# Varying an antibody against ovocleidin-17

The target is ovocleidin-17, a chicken eggshell protein, and the binder is an antibody Fv. All structures and binding effects here are computed predictions, not measurements.

Target sequence: DPDGCGPGWVPTPGGCLGFFSRELSWSRAESFCRRWGPGSHLAAVRSAAELRLLAELLNASRGGDGSGEGADGRVWIGLHRPAGSRSWRWSDGTAPRFASWHRTAKARRGGRCAALRDEEAFTSWAARPCTERNAFVCKAAA

Starting design: VH: QVQLVQSGAEVKKPGSSVKVSCKASGGTLSGYVVHWVRQAPGQGLEWIGRINTNRGNTNYNQKFKGRATITADKSTSTAYMELSSLRSEDTAVYYCARLEISGGSLLDYWGQGTLVTVSS VL: QIQLTQSPSSLSASVGDRVTITCSASSSVSLLYWYQQKPGKAPKAWIYYASSLFSGVPSRFSGSGSGTDYTLTISSLQPEDFATYYCQQNGGTSSTFGGGTKVEIK

Predicted starting complex, target first:
Amino acid sequence: DPDGCGPGWVPTPGGCLGFFSRELSWSRAESFCRRWGPGSHLAAVRSAAELRLLAELLNASRGGDGSGEGADGRVWIGLHRPAGSRSWRWSDGTAPRFASWHRTAKARRGGRCAALRDEEAFTSWAARPCTERNAFVCKAAA
Amino acid sequence: QVQLVQSGAEVKKPGSSVKVSCKASGGTLSGYVVHWVRQAPGQGLEWIGRINTNRGNTNYNQKFKGRATITADKSTSTAYMELSSLRSEDTAVYYCARLEISGGSLLDYWGQGTLVTVSS
Amino acid sequence: QIQLTQSPSSLSASVGDRVTITCSASSSVSLLYWYQQKPGKAPKAWIYYASSLFSGVPSRFSGSGSGTDYTLTISSLQPEDFATYYCQQNGGTSSTFGGGTKVEIK
């Protein structure tokens, strides 16, 4: 397989993306993702193009916001604000350059971990308590 | 092995409704998205809509909004598609399908199809 | 609302030929799916995520493309490959199928 991704994973230039429906806290989801190998983490979203790909993946797996019933369909990504830090970071340690925070003033105040929102068909994220149990996306090396 | 078993063929008059069932056998519908797709004689595939069986949310092809209703009953592992105000152009084979592609999971199941004939 | 246009609508080919089918989207799509359908049978998932083969699909099949333009290629057509092929997108709040490409024996 020239892409090197296993069944059900989406190949990208930065690795393989995999959605997992099991609901875990942010830290447990990060630990789960790390089991896929060195350099594997909850997914960092580095561009609008990558966000669109991720949104497509998640909408195919969970359904979008066409009915208005998906308010609780949040999905963890790798963005968090570590304890004792004022800065948001990807779980791989890198600083975020690209962001897609939900437009409301409260979007960054709901916790120290970021989740994609099904209300906007997974095109924006908001801060949530890191203990919240959500489905999640991993990015793993090929 | 999971099978999707659909209700039998139906002959309907214009203006009436049909409700097609799709039962999972050897497994469950819980936690999956079920699609409904139809195919008129000699024609291509046409997506009607889908339901997320855990959350109950639905999405519909705009062409069928107002006439199609998709539901699921988790206790019986059965999904339903009801189409109202039938017309002769609704004559088609109706399929339910379950496609799940996620990390480590790759499933493709289709029902056998249900022929619905609408004639006066 | 994304429309998928397949080309050609039908083609005739001989066993051993290289066959290419195209699927063009009205707006950008990243995750495109292909299905094979034989007469009287339900469709079967064939290619997912544009280029990944579903389990059991022969290696002579490949998929490629990005953005609005996608292809399915059969490197050396076999008798069992005569079927109709459909592309599909599943993004957003709706899904659409292409119109299909019927591959017939010459």

Residues are numbered sequentially along each chain. In the starting design, the heavy-chain loop CDR-H3 lies against target P7, G8 and F19, while CDR-H2 reaches target R62 and D118. Light-chain L31 and Y49 together cover a hydrophobic patch formed by target W9, V10, L53 and L57. Nearby, light-chain S30 hydrogen-bonds to target E56, and light-chain Y48 to the target G8 backbone.

Each variant is built from and compared with the working design, the best one so far.

1. Heavy-chain S30F and E100Y replace residues with no steady target contact. If both are applied, binding is predicted to stay flat, and neither is kept. Heavy-chain F30 finds no partner, while Y100 rests against target F19 and S21 and hydrogen-bonds to the latter. Added contacts alone do not guarantee a gain.

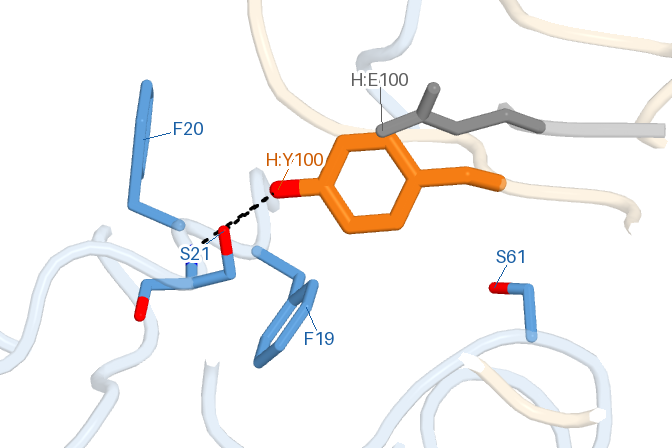
Heavy-chain E100Y, with the old side chain in gray, the new one in orange, and target F19, F20, S21 and S61 in blue. Only one of the repeated predictions is pictured each time, with dashes for its possible hydrogen bonds; some don't hold up in repeat predictions, and the text doesn't count them.

2. Heavy-chain R50L and I101Q replace an arginine grazing target N59 and an isoleucine lying on target G8. The modelled grip is no tighter or looser than before, so both are dropped. Heavy-chain L50 makes no steady contact, and Q101 hydrogen-bonds to target L57 and S61. The pose shifts and loses the salt bridge to target D118, so gains and losses may cancel.

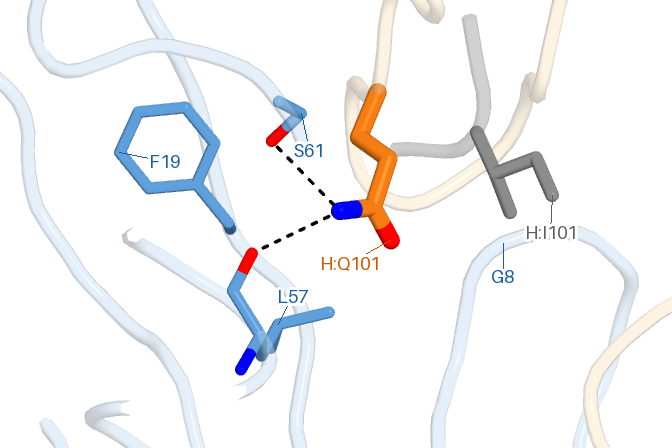
Heavy-chain I101Q with target G8, F19, L57 and S61.

3. Heavy-chain R55Y replaces an arginine salt-bridged to target D118 and close to target R62; heavy-chain S105W replaces a serine skimming target P7 and G8. Predicted affinity declines, and the pair is discarded. The tyrosine lies against target D72, D118 and E119, and the tryptophan's backbone bonds to target P7. The added bulk may explain why the pose moves and light-chain hydrogen bonds to target E56 disappear.

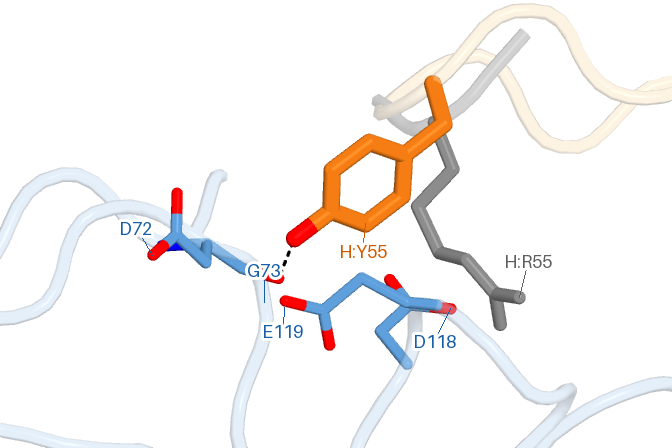
Heavy-chain R55Y with target D72, D118 and E119, the old binder overlaid on the new pose.

4. Heavy-chain R55N removes the same salt-bridging arginine, and light-chain N90R replaces an asparagine brushing target N59 and A60. Carrying both, the antibody is predicted to bind far more weakly, and neither is kept. No reliable pose emerges, so contacts cannot explain the loss.

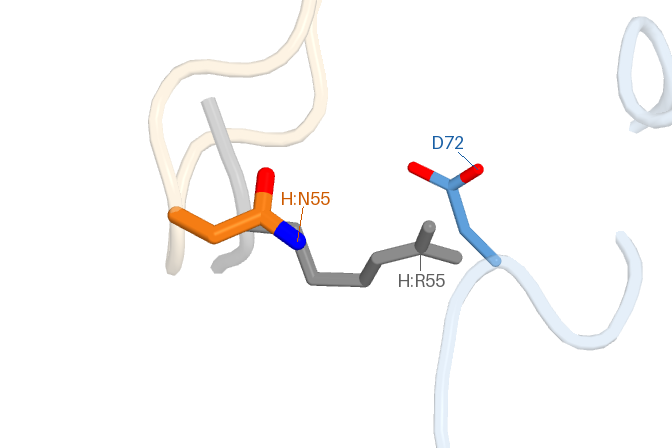
Heavy-chain R55N with target D72, the old binder overlaid on the new pose.

5. Heavy-chain E100Y, at a site without steady contact, is paired with light-chain N90F, at the edge of target N59 and A60. In their presence, computed binding appears slightly enhanced, and this becomes the working design. The tyrosine again engages target F19 and S21, while the phenylalanine settles against target N59 and A60 in a shifted pose. Since the tyrosine brings no evident gain in variant 1, the phenylalanine's packing, or the combination, may be responsible.

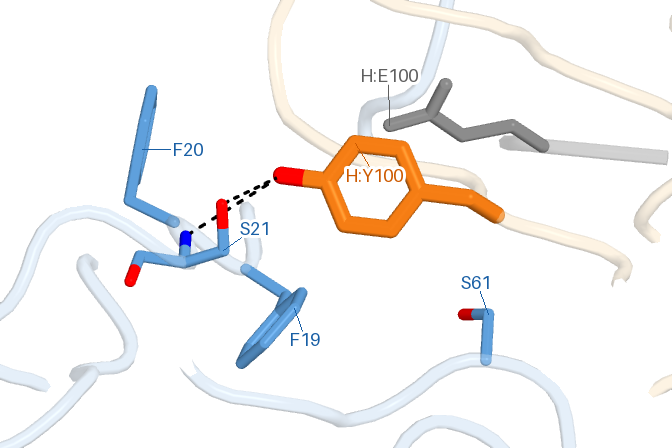
Heavy-chain E100Y with target F19, F20, S21 and S61.

6. Heavy-chain S30F and light-chain G91S alter residues that only graze target G64 and E56, respectively. With these applied, binding is expected to stay level, and the working design stands. The phenylalanine has no steady partner and the serine still only grazes target E56, suggesting that both side chains are peripheral.

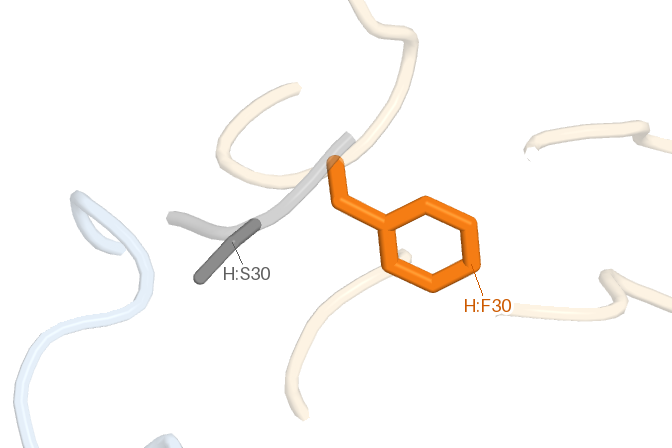
Heavy-chain S30F, with no target residue near enough to draw.

7. Heavy-chain Y32R replaces a tyrosine skimming target R62 to G64, and heavy-chain R55N removes salt bridges now made with target D72 and E119. The predicted grip is looser, so both are dropped. The asparagine hydrogen-bonds to target D118. The new arginine bonds backbone to backbone with target R62 but brings like charges together. Repulsion may contribute to the shifted pose, in which heavy-chain Y100 loses its packing.

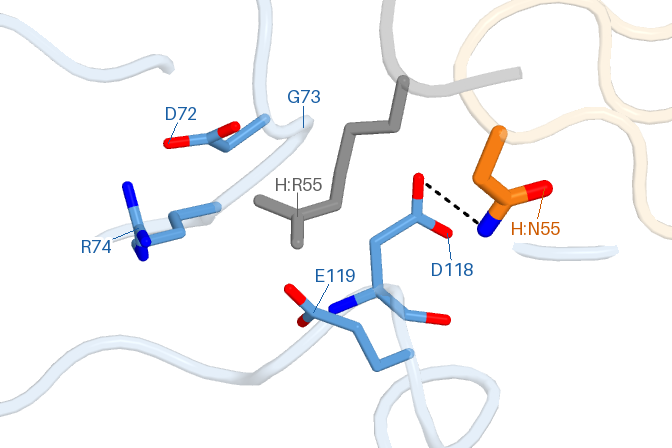
Heavy-chain R55N with target D72, D118 and E119.

8. Heavy-chain R55N removes those salt bridges again, while heavy-chain N57I replaces a hydrogen-bond partner of target D118. Computed affinity does not depart from that of the working design, which stays. Heavy-chain N55 bonds to the target D118 backbone, and the isoleucine meets target E119. The arginine thus seems replaceable, which casts suspicion on the accompanying substitutions in variants 4 and 7.

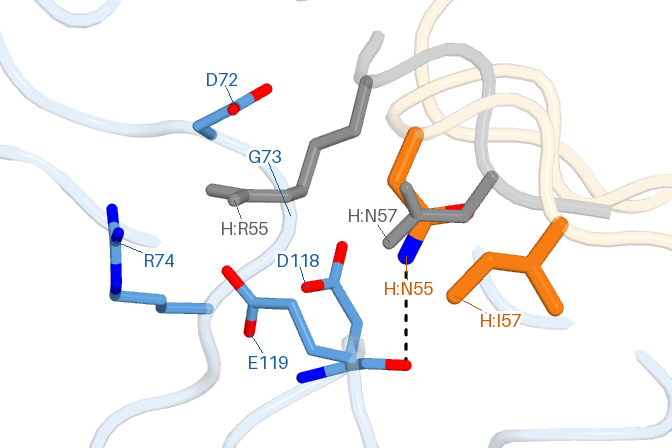
Heavy-chain R55N and N57I with target D72, D118 and E119.

9. Heavy-chain Y100T removes the ring on target F19 and S21; light-chain S30I replaces a serine touching target L53 and bonded to E56. Carrying these, the antibody is predicted to bind no differently, and neither is kept. The threonine only brushes target S61, while the isoleucine lies against target R52 and L53. New packing in a shifted pose may offset the missing ring.

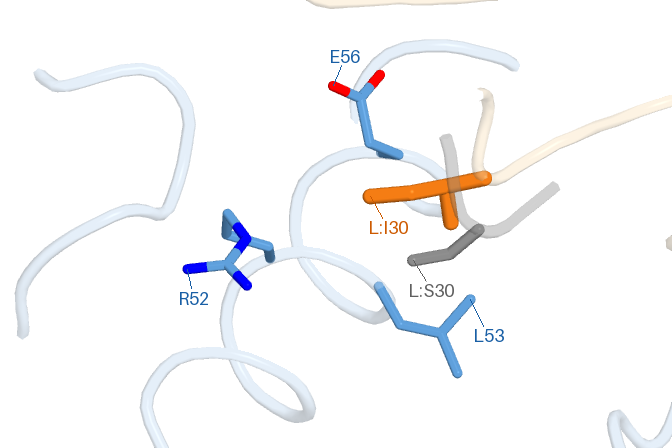
Light-chain S30I with target R52, L53 and E56.

10. Heavy-chain N52Y replaces a hydrogen-bond partner of target R62 and D118. Light-chain Y49W replaces a ring covering target G8, W9, V10 and L57 and bonded to the G8 backbone. Modelled binding appears unaffected, and the working design remains. Heavy-chain Y52 still bonds to target R62, and the tryptophan covers the same patch, probably preserving the packing that matters.

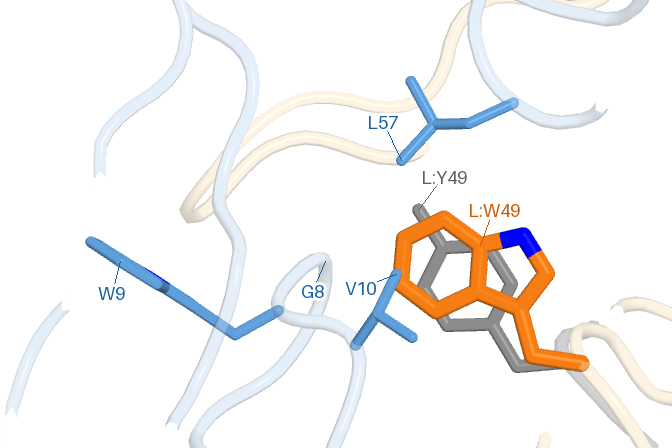
Light-chain Y49W with target G8, W9, V10 and L57.

11. Heavy-chain V33Q changes a residue whose backbone bonds to target R62, and light-chain Y49F removes the hydroxyl bonded to target G8. If both are made, predicted binding holds steady, and neither is adopted. The glutamine keeps a backbone bond to target R62 and leans against it. The phenylalanine retains the tyrosine's packing, suggesting that the hydroxyl is dispensable.

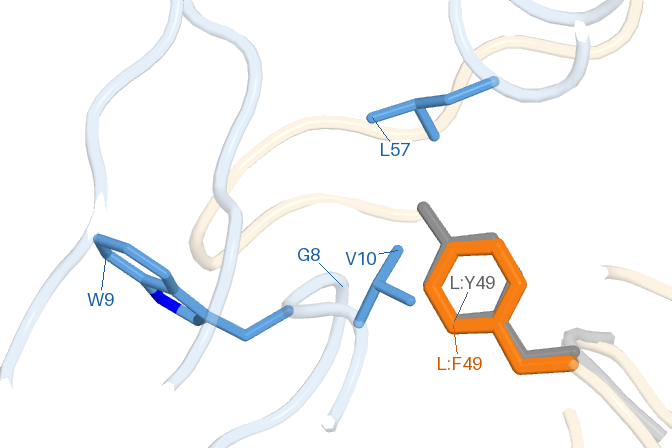
Light-chain Y49F with target G8, W9, V10 and L57.

12. Heavy-chain L99K and light-chain Y33L replace residues lightly touching target A60 and, for the former, S61. The computed grip is about the same, so the working design stays. The lysine remains marginal and the new leucine makes no steady contact, consistent with neither site contributing much.

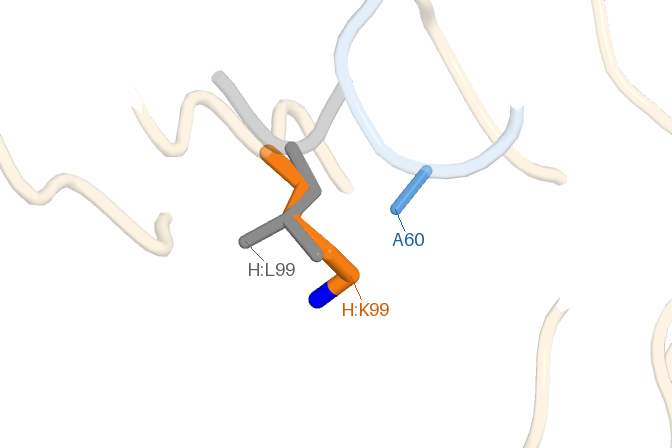
Heavy-chain L99K with target A60.

13. Heavy-chain N54D changes a residue grazing target E23 and A71, while heavy-chain R55N gives up the salt bridges to target D72 and E119. Predicted affinity is essentially unchanged, and both are dropped. The aspartate sits near the like-charged target E23, while heavy-chain N55 hydrogen-bonds to target D72 and D118. Neutral hydrogen bonds seem adequate at this acidic patch.

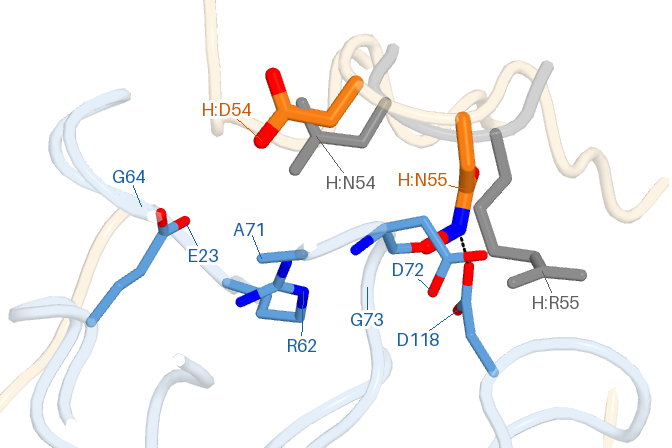
Heavy-chain R55N and N54D with target E23, A71, D72 and D118.

14. Heavy-chain G31T replaces a glycine bonded backbone to backbone with target G64, and light-chain Y49L removes the ring over target G8, W9, V10 and L57. With this pair, the antibody is expected to be a far weaker binder, and the variant is discarded. The threonine still bonds to target G64 and touches A71, but the leucine reaches only target V10. Since phenylalanine and tryptophan are tolerated there, lost aromatic coverage is a likely cause, though the threonine may share the blame.

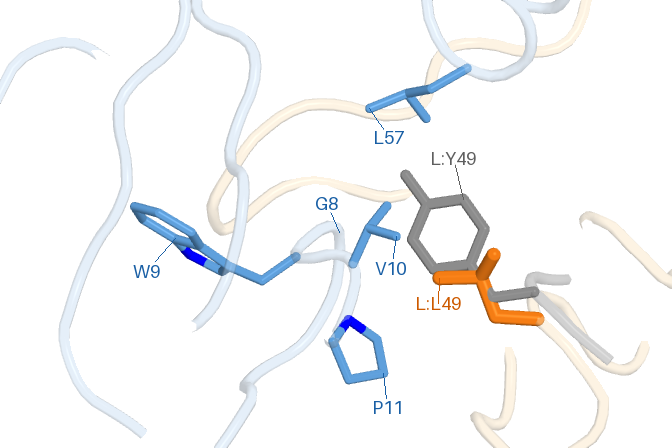
Light-chain Y49L with target G8, W9, V10 and L57.

15. Heavy-chain S30F replaces the serine grazing target G64, and heavy-chain G103P replaces a glycine whose backbone bonds to target F19. In their presence, predicted binding is enhanced, and both enter the working design. The phenylalanine only brushes target S21, but the proline nestles among target G8, W9, G18, F20 and W36. Heavy-chain S102 now bonds to the target F19 backbone. Proline probably drives the gain by filling this partly aromatic pocket, and perhaps by stiffening the loop, although it is not tested alone.

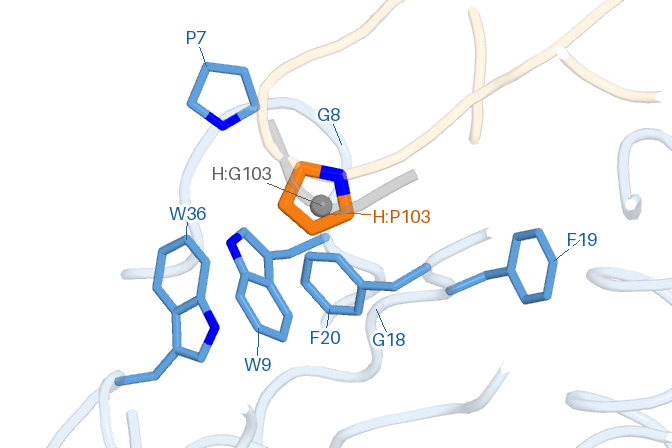
Heavy-chain G103P with target G8, W9, G18, F19, F20 and W36.

16. Heavy-chain L106E and light-chain G91S change residues skimming target G8 and E56, respectively. If both are applied, binding is predicted to rise slightly, and both are carried forward. The glutamate only grazes target P7, and the serine target E56, so their own contacts explain little. The effect may be indirect: the light-chain G92 backbone now bonds to target E56, and light-chain T93 meets target N59.

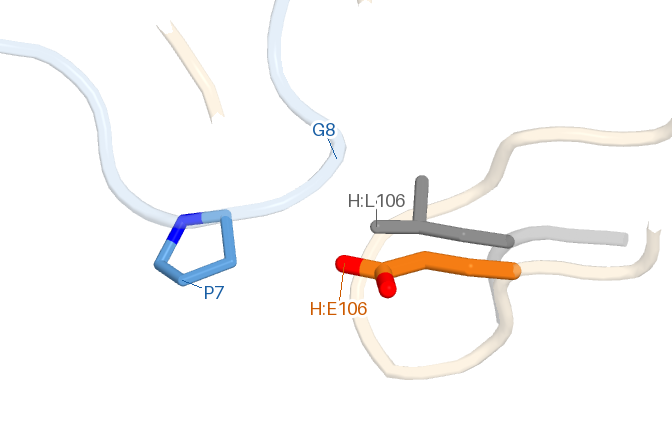
Heavy-chain L106E with target P7 and G8.

17. Heavy-chain Y100F removes the hydroxyl bonded to target S21, while light-chain F90Y adds one to the ring on target A60. The modelled grip is neither tighter nor looser, and the working design stands. Both rings keep their packing partners, suggesting that the rings matter more than the hydroxyls.

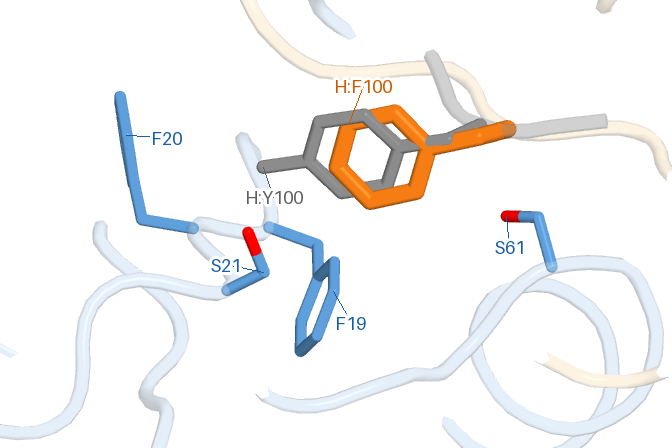
Heavy-chain Y100F with target F19, F20, S21 and S61.

18. Heavy-chain G31T and S102T replace residues bonded to the backbones of target G64 and F19, respectively. Computed affinity falls below that of the working design, and neither is kept. Each threonine bonds to the same partner, and the first also presses against target G64 and D65, but heavy-chain Y100 loses its packing against target F19. Branched side chains may distort these loops. Heavy-chain G31T also appears in variant 14, making it suspect without isolating it.

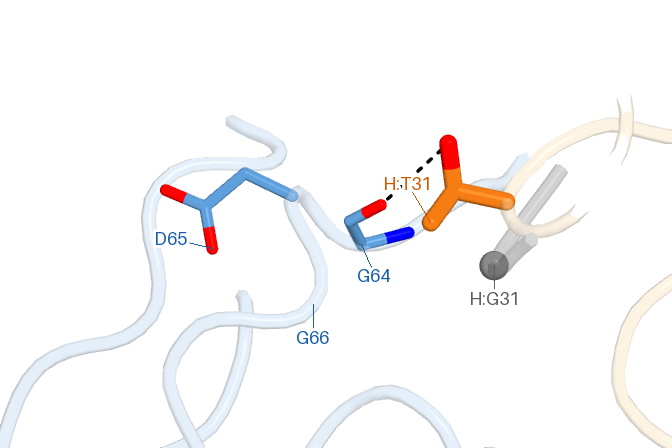
Heavy-chain G31T with target G64, D65 and G66.

19. Heavy-chain R55N replaces an arginine now touching target D118 and salt-bridged to E119; heavy-chain P103G takes the proline from the pocket around target W9, F20 and W36. Carrying both, the antibody is predicted to bind more weakly, so they are dropped. The asparagine bonds to target D118, and the glycine regains its backbone bond to target F19 but loses the pocket contacts. Because heavy-chain R55N is tolerated in variants 8 and 13, the missing proline is the likelier cause.

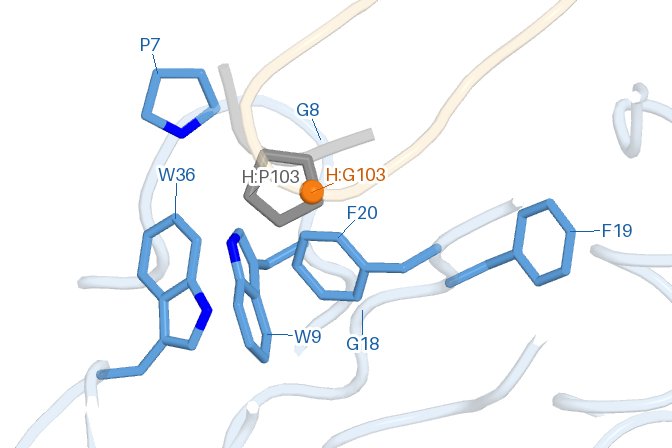
Heavy-chain P103G with target G8, W9, G18, F19, F20 and W36.

The best design overall is variant 16, carrying heavy-chain S30F, E100Y, G103P and L106E with light-chain N90F and G91S. It is predicted to bind far better than the starting design, and its interface is modelled with confidence.

Final design: VH: QVQLVQSGAEVKKPGSSVKVSCKASGGTLFGYVVHWVRQAPGQGLEWIGRINTNRGNTNYNQKFKGRATITADKSTSTAYMELSSLRSEDTAVYYCARLYISPGSELDYWGQGTLVTVSS VL: QIQLTQSPSSLSASVGDRVTITCSASSSVSLLYWYQQKPGKAPKAWIYYASSLFSGVPSRFSGSGSGTDYTLTISSLQPEDFATYYCQQFSGTSSTFGGGTKVEIK

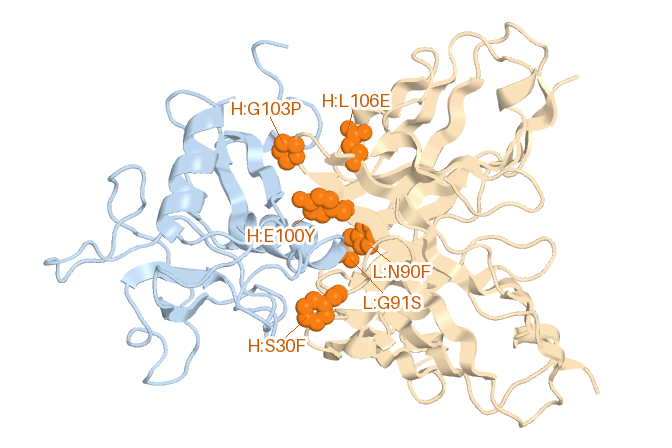
The whole final complex, with the target in pale blue, the binder in pale orange, and side chains that differ from the start as orange spheres.

Against this target, the predictions favor rings laid on nonpolar surfaces. The best-supported choices are proline at heavy-chain 103, in the pocket lined by target W9, F20 and W36, and an aromatic residue at light-chain 49, spanning target W9, V10 and L57 beside light-chain L31. Phenylalanine or tyrosine suits light-chain 90, against target A60, and heavy-chain 100, against target F19 and S21, although the latter ring is not indispensable.

Around this core, the predictions favor keeping heavy-chain G31 and S102, which bond to the target backbone, and a hydrogen-bond donor such as arginine or asparagine at heavy-chain 55, facing target D118 and E119. They argue against leucine at light-chain 49, threonine at heavy-chain 31, arginine at heavy-chain 32 or light-chain 90, and large aromatics at heavy-chain 55 and 105 together. Each of these cautions is an inference from paired substitutions.